# Fitting an antibody to a helical face of a HEPN domain protein

The surface this antibody Fv covers is almost entirely helical, with hydrophobic side chains set among polar and charged ones. It belongs to a HEPN domain-containing protein from Liquorilactobacillus satsumensis. All structures and outcomes here are computed, and none has been measured.

Target sequence: MEEKNYYLERAGIYRDGAQNAIELAAAGNLYTATLIFTSIKKASASELKKNTTNKAYHELLLKISESVEDKQELLNELGNIRQSCRNFIATFNKG

Starting binder: VH: EVQLVESGGGLVQPGGSLRLSCAASGFTFSSSFMVWVRQAPGKGLEWVAFISSSGSSTYYADTMKGRFTISRDNSKNTLYLQMNSLRAEDTAVYYCTRDYLNENQFGVWGQGTLVTVSS VL: DIQMTQSPSSLSASVGDRVTITCSASSSVDIYYWYQQKPGKSPKPWIYRASKLVSGVPSRFSGSGSGTDFTLTISSLQPEDFATYYCQHLYIFFWTFGQGTKVEIK

Structure prediction before any mutation:
């Protein structure tokens, strides 16, 4: 139960980070949206170094950390991160 | 032009409750992420809580979890901090400010409101 | 959980001195700020993104660093620079402050 709460909380932080960056970009603040995106990538990469035994969560972290930092693809990458987090949370809650 | 004014501080007994307010003007409050930061007398700055622009995301420092609730009313341009189960170590000046500084949004901290938790 | 260690905790310096304050993070960080705070006043944003001065901050201030180690430098200390300086890290939604460095007149 405590371990389940940890993964759900972490995936939620990454999802909310992506969602809030998308909202900032939509409001015209691409600079701050890019800062959040970079922060999400580096946070996930740092968490990967701490290792986890949950395979699905490990794969989520890999996907986030390897996202492409390309200003022209910013919204696509953020959308992919948000969706991957949503998928993880939905699957994790079922099982 | 940009203003943040904290209020609601005062003297309260341990175990008591207090609700802080932060009135915002001069910017689009509903598009801003907001935080509370506190500073105990003679001590450093300590982050308390975050709330996203819509209020859909809230996060807290570990020492405040379960006791404090950040909220906002975008129709009133007001940020809130509900503080319950207050302890002596919660004695501090409480500041509200915006999150994610950029070149055009600097210098926006309120003057703070003092919360004193004492018997 | 990221910790910020700021050094020194205080220093005494004379007008005209070069002053250096350092801040170290326990993990690599991307977004960080420096604040200046005078007694009885709210903190003021001073330097953002390691090295960019907030508008109105004198050019004698500079910031540098990346990853885990960051520095604020005052090239020639002036009377109005006596204050407490804080570094701050922003990690997605989470703020972490250094302990502060009080710069006092000698």

Numbering runs sequentially along each chain. In the starting model, heavy-chain F33 and Y100 cover target N20, L24, T32 and I36, while heavy-chain S57 and Y59 hydrogen-bond to target D16. Light-chain I92, F93 and F94 surround target I13, and light-chain D30 forms a salt bridge with target K42. Each variant is compared with the working design, the best so far, whose swaps carry forward.

## 1. CDR-H3

Heavy-chain Y100S with N104P is expected to weaken binding. The tyrosine rests against target T32 and I36, and the much smaller serine keeps no steady contact. Lost packing is a likely cause, although proline at 104, which stays off the target, could also alter the loop.

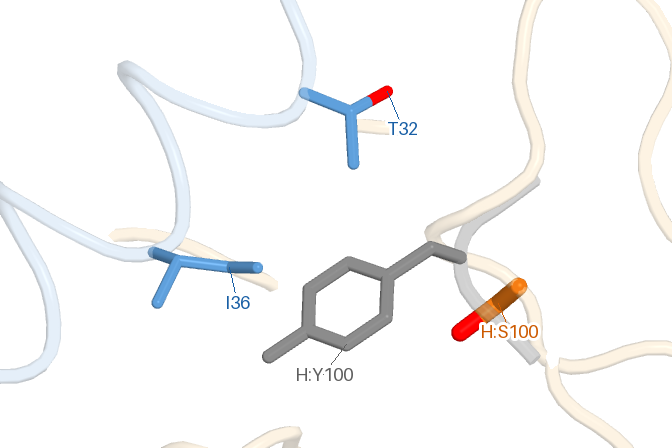
Heavy-chain Y100S beside target T32 and I36, with the old side chain gray, the new one orange and the target's residues blue. In every panel, a dashed line is a polar contact in that particular model; the description keeps to bonds found in a majority of the models.

## 2. CDR-H2, L1 and L3

The predicted outcome for heavy-chain S52V with light-chain D30S and F93Y is a large loss. No reliable pose emerges, so only the old contacts offer clues. D30S removes the charge paired with target K42, F93Y adds a hydroxyl to a ring lying along target I13, D16, G17 and N20, and S52V adds bulk near target N20.

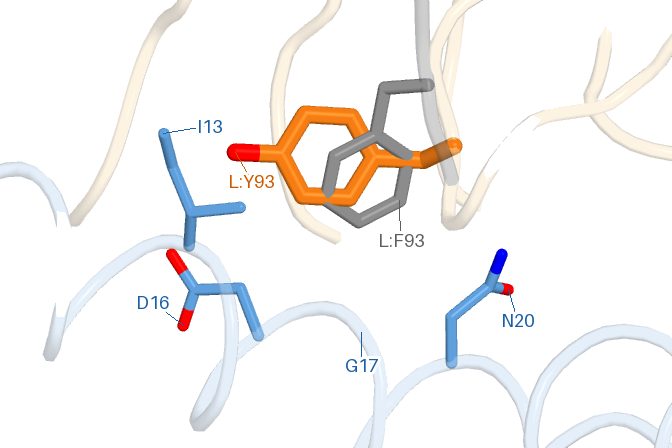
Light-chain F93Y with target I13, D16, G17 and N20.

## 3. CDR-H1 and L3

Heavy-chain F33R with light-chain L90A and F93S is, in predicted binding, a long step backward. The binder cannot be placed with confidence. L90 has no steady target contact, but both phenylalanines do. Arginine may suit target L24 poorly, and serine cannot cover target I13 as a ring does.

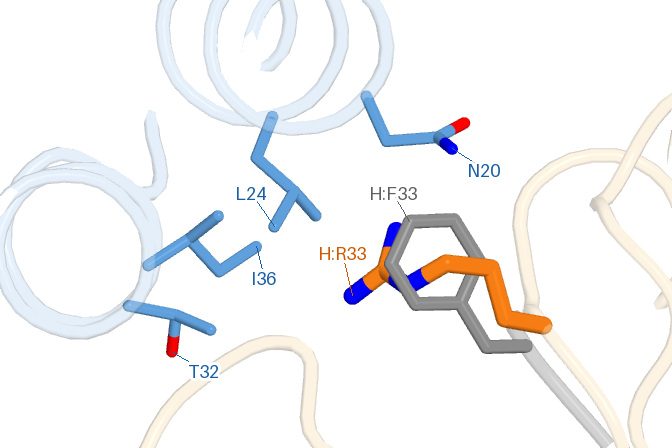
Heavy-chain F33R laid onto the earlier pose, with target N20, L24, T32 and I36.

## 4. CDR-L1 and L3

If you make light-chain I31W, Y91F and F93K, predicted binding drops sharply. The pose becomes uncertain. The original residues meet target L35, A43 and I13, respectively, so an oversized tryptophan or a charge beside I13 could be responsible. Every F93 replacement so far accompanies a large loss, though always with other swaps.

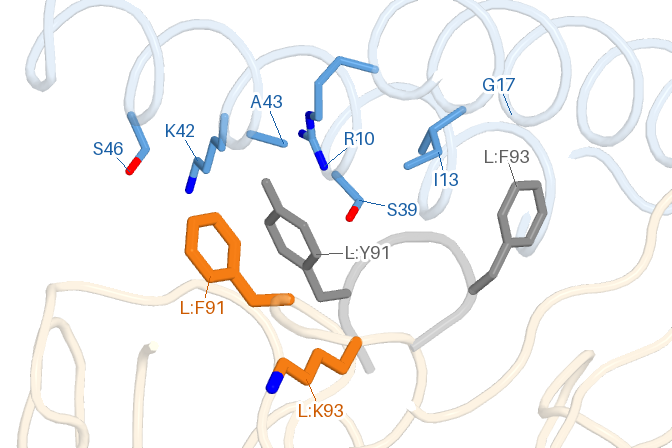
Light-chain Y91F and F93K laid onto the earlier pose, with target residues including R10, I13 and A43.

## 5. CDR-H2, L1 and L3

Were the binder to take on heavy-chain S52Y with light-chain I31V and L90F, the modelled result would be a severe loss of binding. No dependable complex forms in the model. Tyrosine may crowd the spot where S52 grazes target N20, valine shortens the reach toward target L35, and phenylalanine at 90 could disturb its own loop.

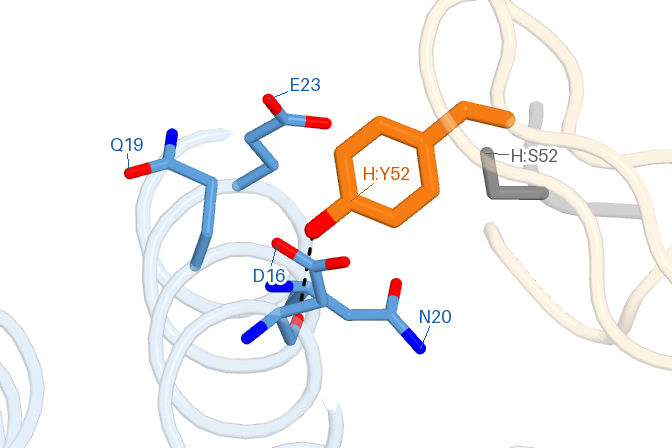
Heavy-chain S52Y with target D16, Q19, N20 and E23.

## 6. CDR-H2 and H3

Heavy-chain S52D, S57L and Y100I together are expected to weaken binding greatly. The model settles on no clear pose. Leucine cannot keep the hydrogen bond from S57 to target D16, and aspartate at 52 may repel that same acid. Isoleucine also replaces the ring over target T32 and I36.

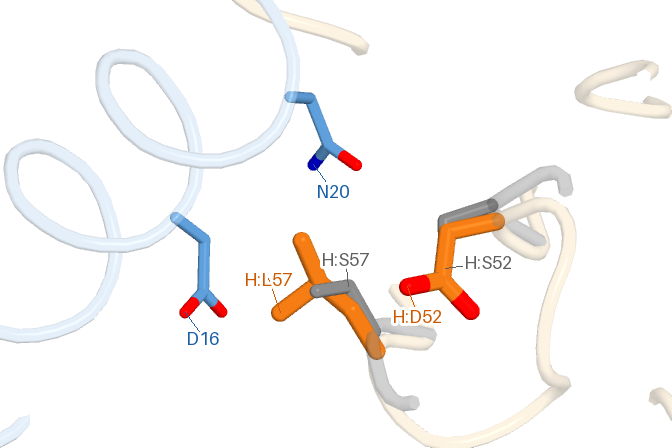
Heavy-chain S57L and S52D laid onto the earlier pose, with target D16 and N20.

## 7. CDR-H2 and H3

The computed binding outcome for heavy-chain S54D with E103D is a gain, and this variant becomes the working design. Neither position holds a steady target contact before or after. Instead the pose shifts: heavy-chain S53 gains a hydrogen bond to target E23, heavy-chain F33 leaves target L24, and heavy-chain S57 stops packing against target D16 but keeps its hydrogen bond. The benefit seems indirect and cannot be assigned to either swap.

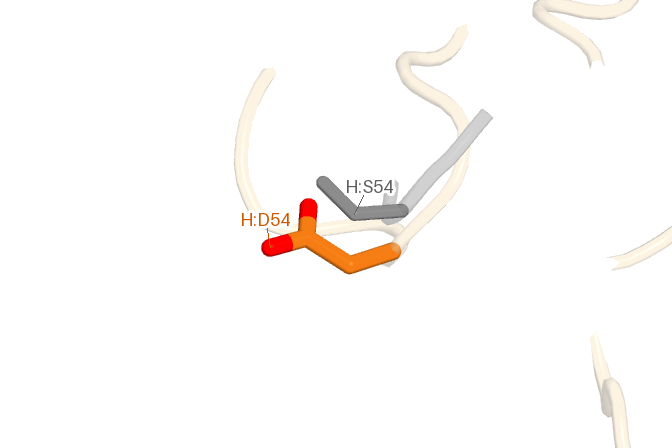
Heavy-chain S54D with the old binder laid onto the new pose and no target residue close enough to draw.

## 8. CDR-H2 and H3

In predicted binding, heavy-chain S57A with L101V is a major step backward. Alanine touches target D16 but lacks the hydroxyl to hydrogen-bond with it, and light-chain Y91 loses a hydrogen bond to target R10. New hydrogen bonds, from the V101 backbone to target N29 and from heavy-chain Y59 to the target G12 backbone, apparently do not compensate.

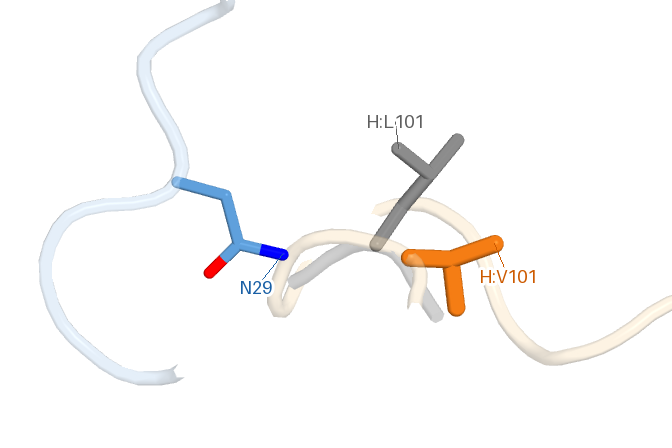
Heavy-chain L101V beside target N29.

## 9. CDR-H2 and the light-chain framework

If you make heavy-chain S53H and light-chain Y48L, modelled binding falls steeply. Histidine leans against target E23 without the serine's hydrogen bond, and leucine loses the tyrosine's contact with target Y31. The pose shifts, bringing heavy-chain D54 near the like-charged E23 and breaking the bond between heavy-chain S57 and target D16. These costs plausibly outweigh new packing elsewhere.

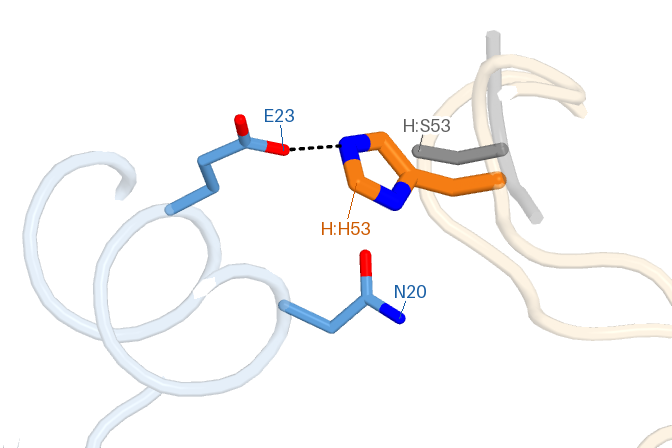
Heavy-chain S53H beside target N20 and E23, with the old binder laid onto the new pose.

## 10. CDR-H2 and H3

Were the binder to take on heavy-chain S53I, N102D and Q105S, a large loss of binding would be predicted. No trustworthy pose results. Isoleucine offers target E23 no side-chain hydrogen bond, N102D puts a charge where asparagine skims target G28 and N29, and Q105 has no steady contact to lose.

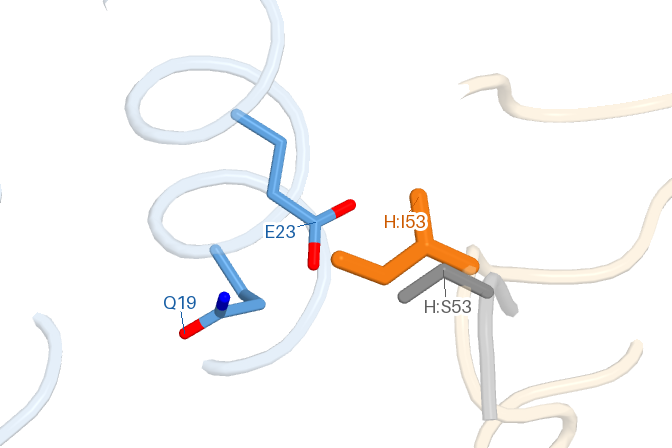
Heavy-chain S53I laid onto the earlier pose, with target Q19 and E23.

## 11. CDR-H3 and L1

Heavy-chain N102Q with light-chain I31V is expected to weaken binding. Glutamine brushes target N29, L30 and Y31 instead of G28 and N29. Valine grazes target Y31, whereas I31 has no steady contact in the working design. Such faint contacts do not explain the decline.

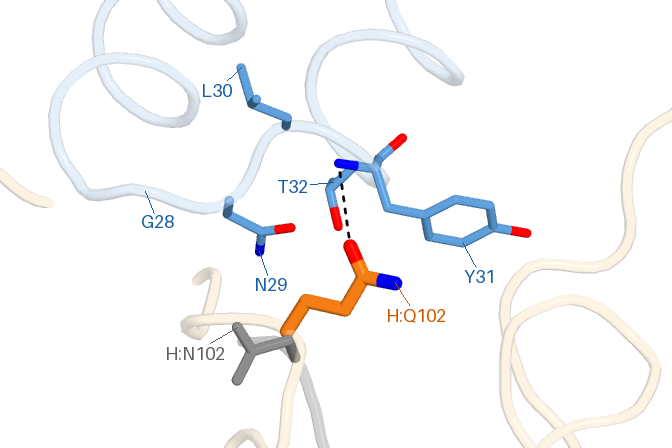
Heavy-chain N102Q with target G28 through T32.

## 12. CDR-H2 and H3

The predicted outcome for heavy-chain S53I with N104P is a heavy loss. The binder's placement is unresolved. Only S53 has a steady target contact to give up, its bond to E23, but proline could also constrain CDR-H3 unfavorably.

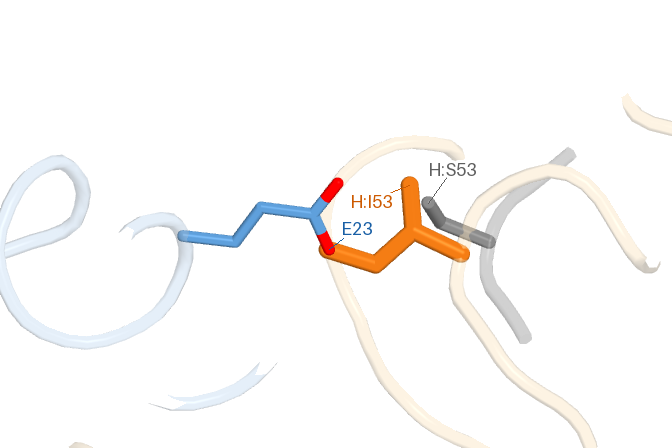
Heavy-chain S53I laid onto the earlier pose, beside target E23.

## 13. CDR-H2 and H3

In computed binding, heavy-chain S53I with N102D falls far behind the working design. Again no pose is convincing, so Q105S is not needed for the loss in variant 10. Suspicion grows around S53I and the missing bond to target E23, although this swap never appears alone.

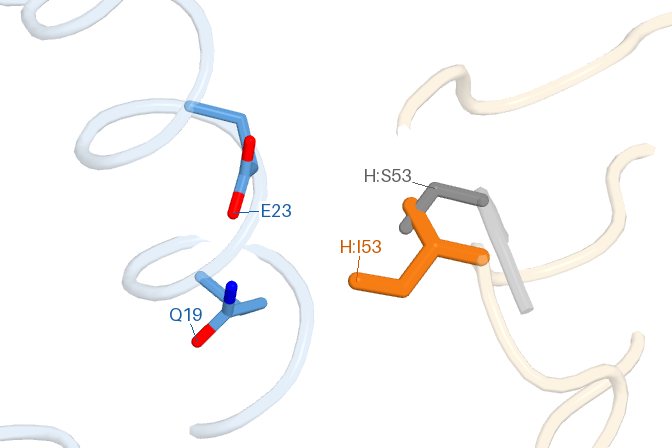
Heavy-chain S53I with target Q19 and E23.

## 14. CDR-H2, H3 and L3

If you make heavy-chain S53I and N104P with light-chain Y91D, predicted binding goes far down. In a shifted pose, I53 lies against target L24 rather than bonding to E23. D91 trades the tyrosine's hydrogen bond to target R10 and contact with A43 for a salt bridge to R10.

Meanwhile, the light-chain D30 bridge to target K42 and the heavy-chain S57 bond to target D16 break, and heavy-chain D54 nears E23. A new salt bridge need not mean a better interface.

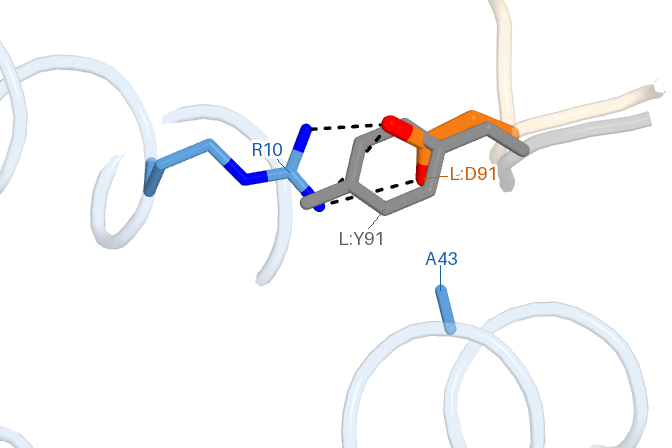
Light-chain Y91D beside target R10 and A43, with the old binder laid onto the new pose.

## 15. CDR-H2 and H3

Were the binder to take on heavy-chain D54S, Y100S and N104P, the modelled result would be much weaker binding. The restored S54 hydrogen-bonds to target E23, but S100 loses the tyrosine's light touch on target L24, N29 and T32. The pose moves, separating heavy-chain S57 from its hydrogen-bond partner, target D16. As in variant 1, the effects of Y100S and N104P cannot be separated.

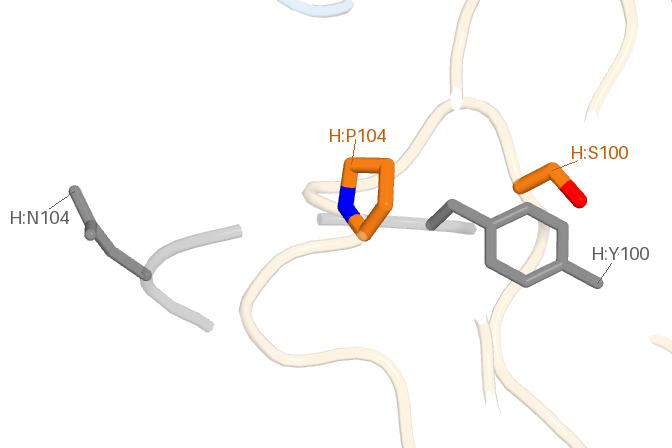
Heavy-chain Y100S and N104P with the old binder laid onto the new pose and no target residue close enough to draw.

## 16. CDR-H2 and L3

Heavy-chain Y59N with light-chain I92T is expected to weaken binding severely. The model finds no credible arrangement. Y59 covers target I13 and hydrogen-bonds to D16, while I92 nestles among target I13, Y14, I40 and A43. Smaller, more polar replacements probably leave this hydrophobic patch poorly covered.

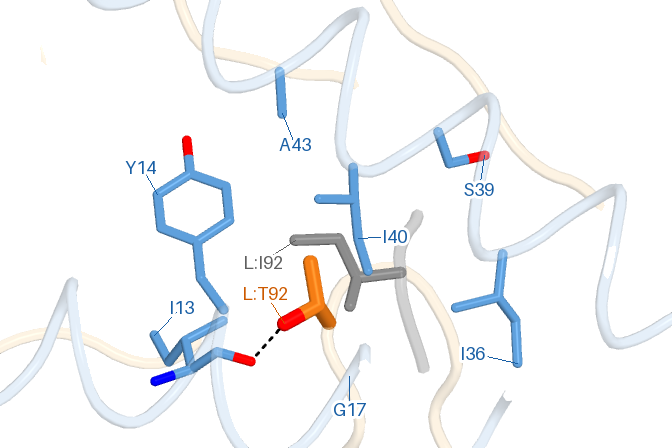
Light-chain I92T with target residues including I13, Y14, I40 and A43.

## 17. CDR-H2 and L3

The computed outcome for heavy-chain F50H with light-chain F94M is a loss. F50 only grazes target N20, F94 sits against target I13, and neither replacement keeps a steady contact. Methionine is hydrophobic too, so the ring's shape may matter at I13.

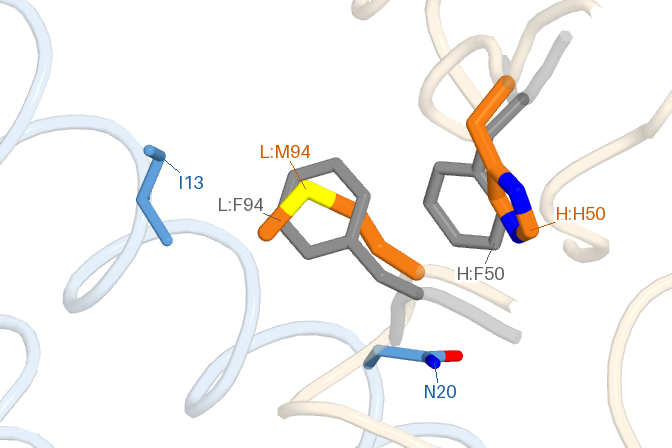
Light-chain F94M and heavy-chain F50H with target I13 and N20.

## 18. CDR-H2 and H3

In predicted binding, heavy-chain S52G, D103E and Q105N together improve on the working design, and they are kept. None of these positions steadily contacts the target, yet the pose shifts. Heavy-chain F33 regains target L24, heavy-chain Y59 hydrogen-bonds to the target G12 backbone, and light-chain D30 hydrogen-bonds to target S39.

In exchange, heavy-chain S57 loses its bond to target D16, and light-chain Y91 and I92 lose their links to target R10 and Y14. Glycine may give CDR-H2 room to settle, but no variant isolates it.

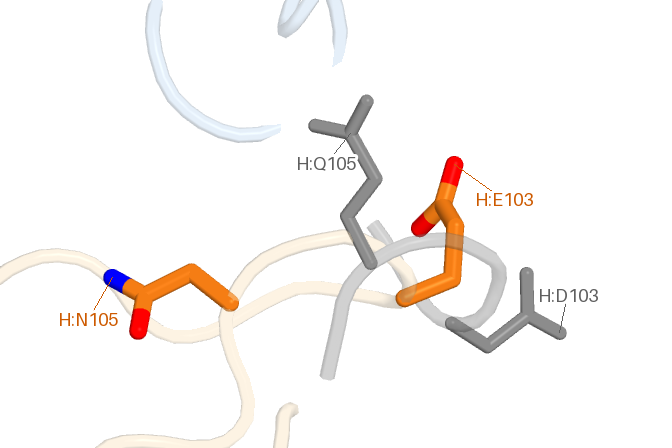
Heavy-chain D103E and Q105N, with no target residue close enough to draw.

## The resulting design

Variant 18 is the best overall, with a confidently modelled interface and predicted binding far better than the start. It carries heavy-chain S52G, S54D and Q105N, with position 103 back to glutamate.

Final binder: VH: EVQLVESGGGLVQPGGSLRLSCAASGFTFSSSFMVWVRQAPGKGLEWVAFIGSDGSSTYYADTMKGRFTISRDNSKNTLYLQMNSLRAEDTAVYYCTRDYLNENNFGVWGQGTLVTVSS VL: DIQMTQSPSSLSASVGDRVTITCSASSSVDIYYWYQQKPGKSPKPWIYRASKLVSGVPSRFSGSGSGTDFTLTISSLQPEDFATYYCQHLYIFFWTFGQGTKVEIK

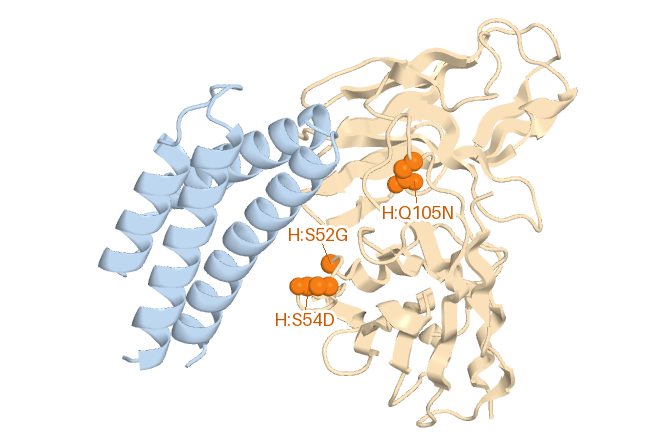
The whole final complex, with the target pale blue, the binder pale orange and side chains that differ from the start as orange spheres.

## What this target wants

The predictions favor aromatic cover for the target's hydrophobic spots: heavy-chain Y59 and light-chain F93 and F94 around I13, heavy-chain F33 over L24, and heavy-chain Y100 over T32 and I36. They also favor keeping the nonpolar light-chain I31, near target L35, and I92, which meets the I13 patch in earlier poses.

The target's charges are matched by hydroxyls at heavy-chain S53 for E23 and Y59 for D16, an acid at light-chain D30 for K42, and a base at heavy-chain K65 for E9. The serine bond from heavy-chain 57 to D16 appears dispensable, since the final design does without it.

Because swaps always come in groups, these preferences are inferences. The predictions argue against replacing the contact rings, enlarging heavy-chain 52 or 53, placing proline at heavy-chain 104, or pushing an acid toward target E23. They favor modest changes just outside the direct contacts, which appear to reseat the binder while preserving its contact side chains.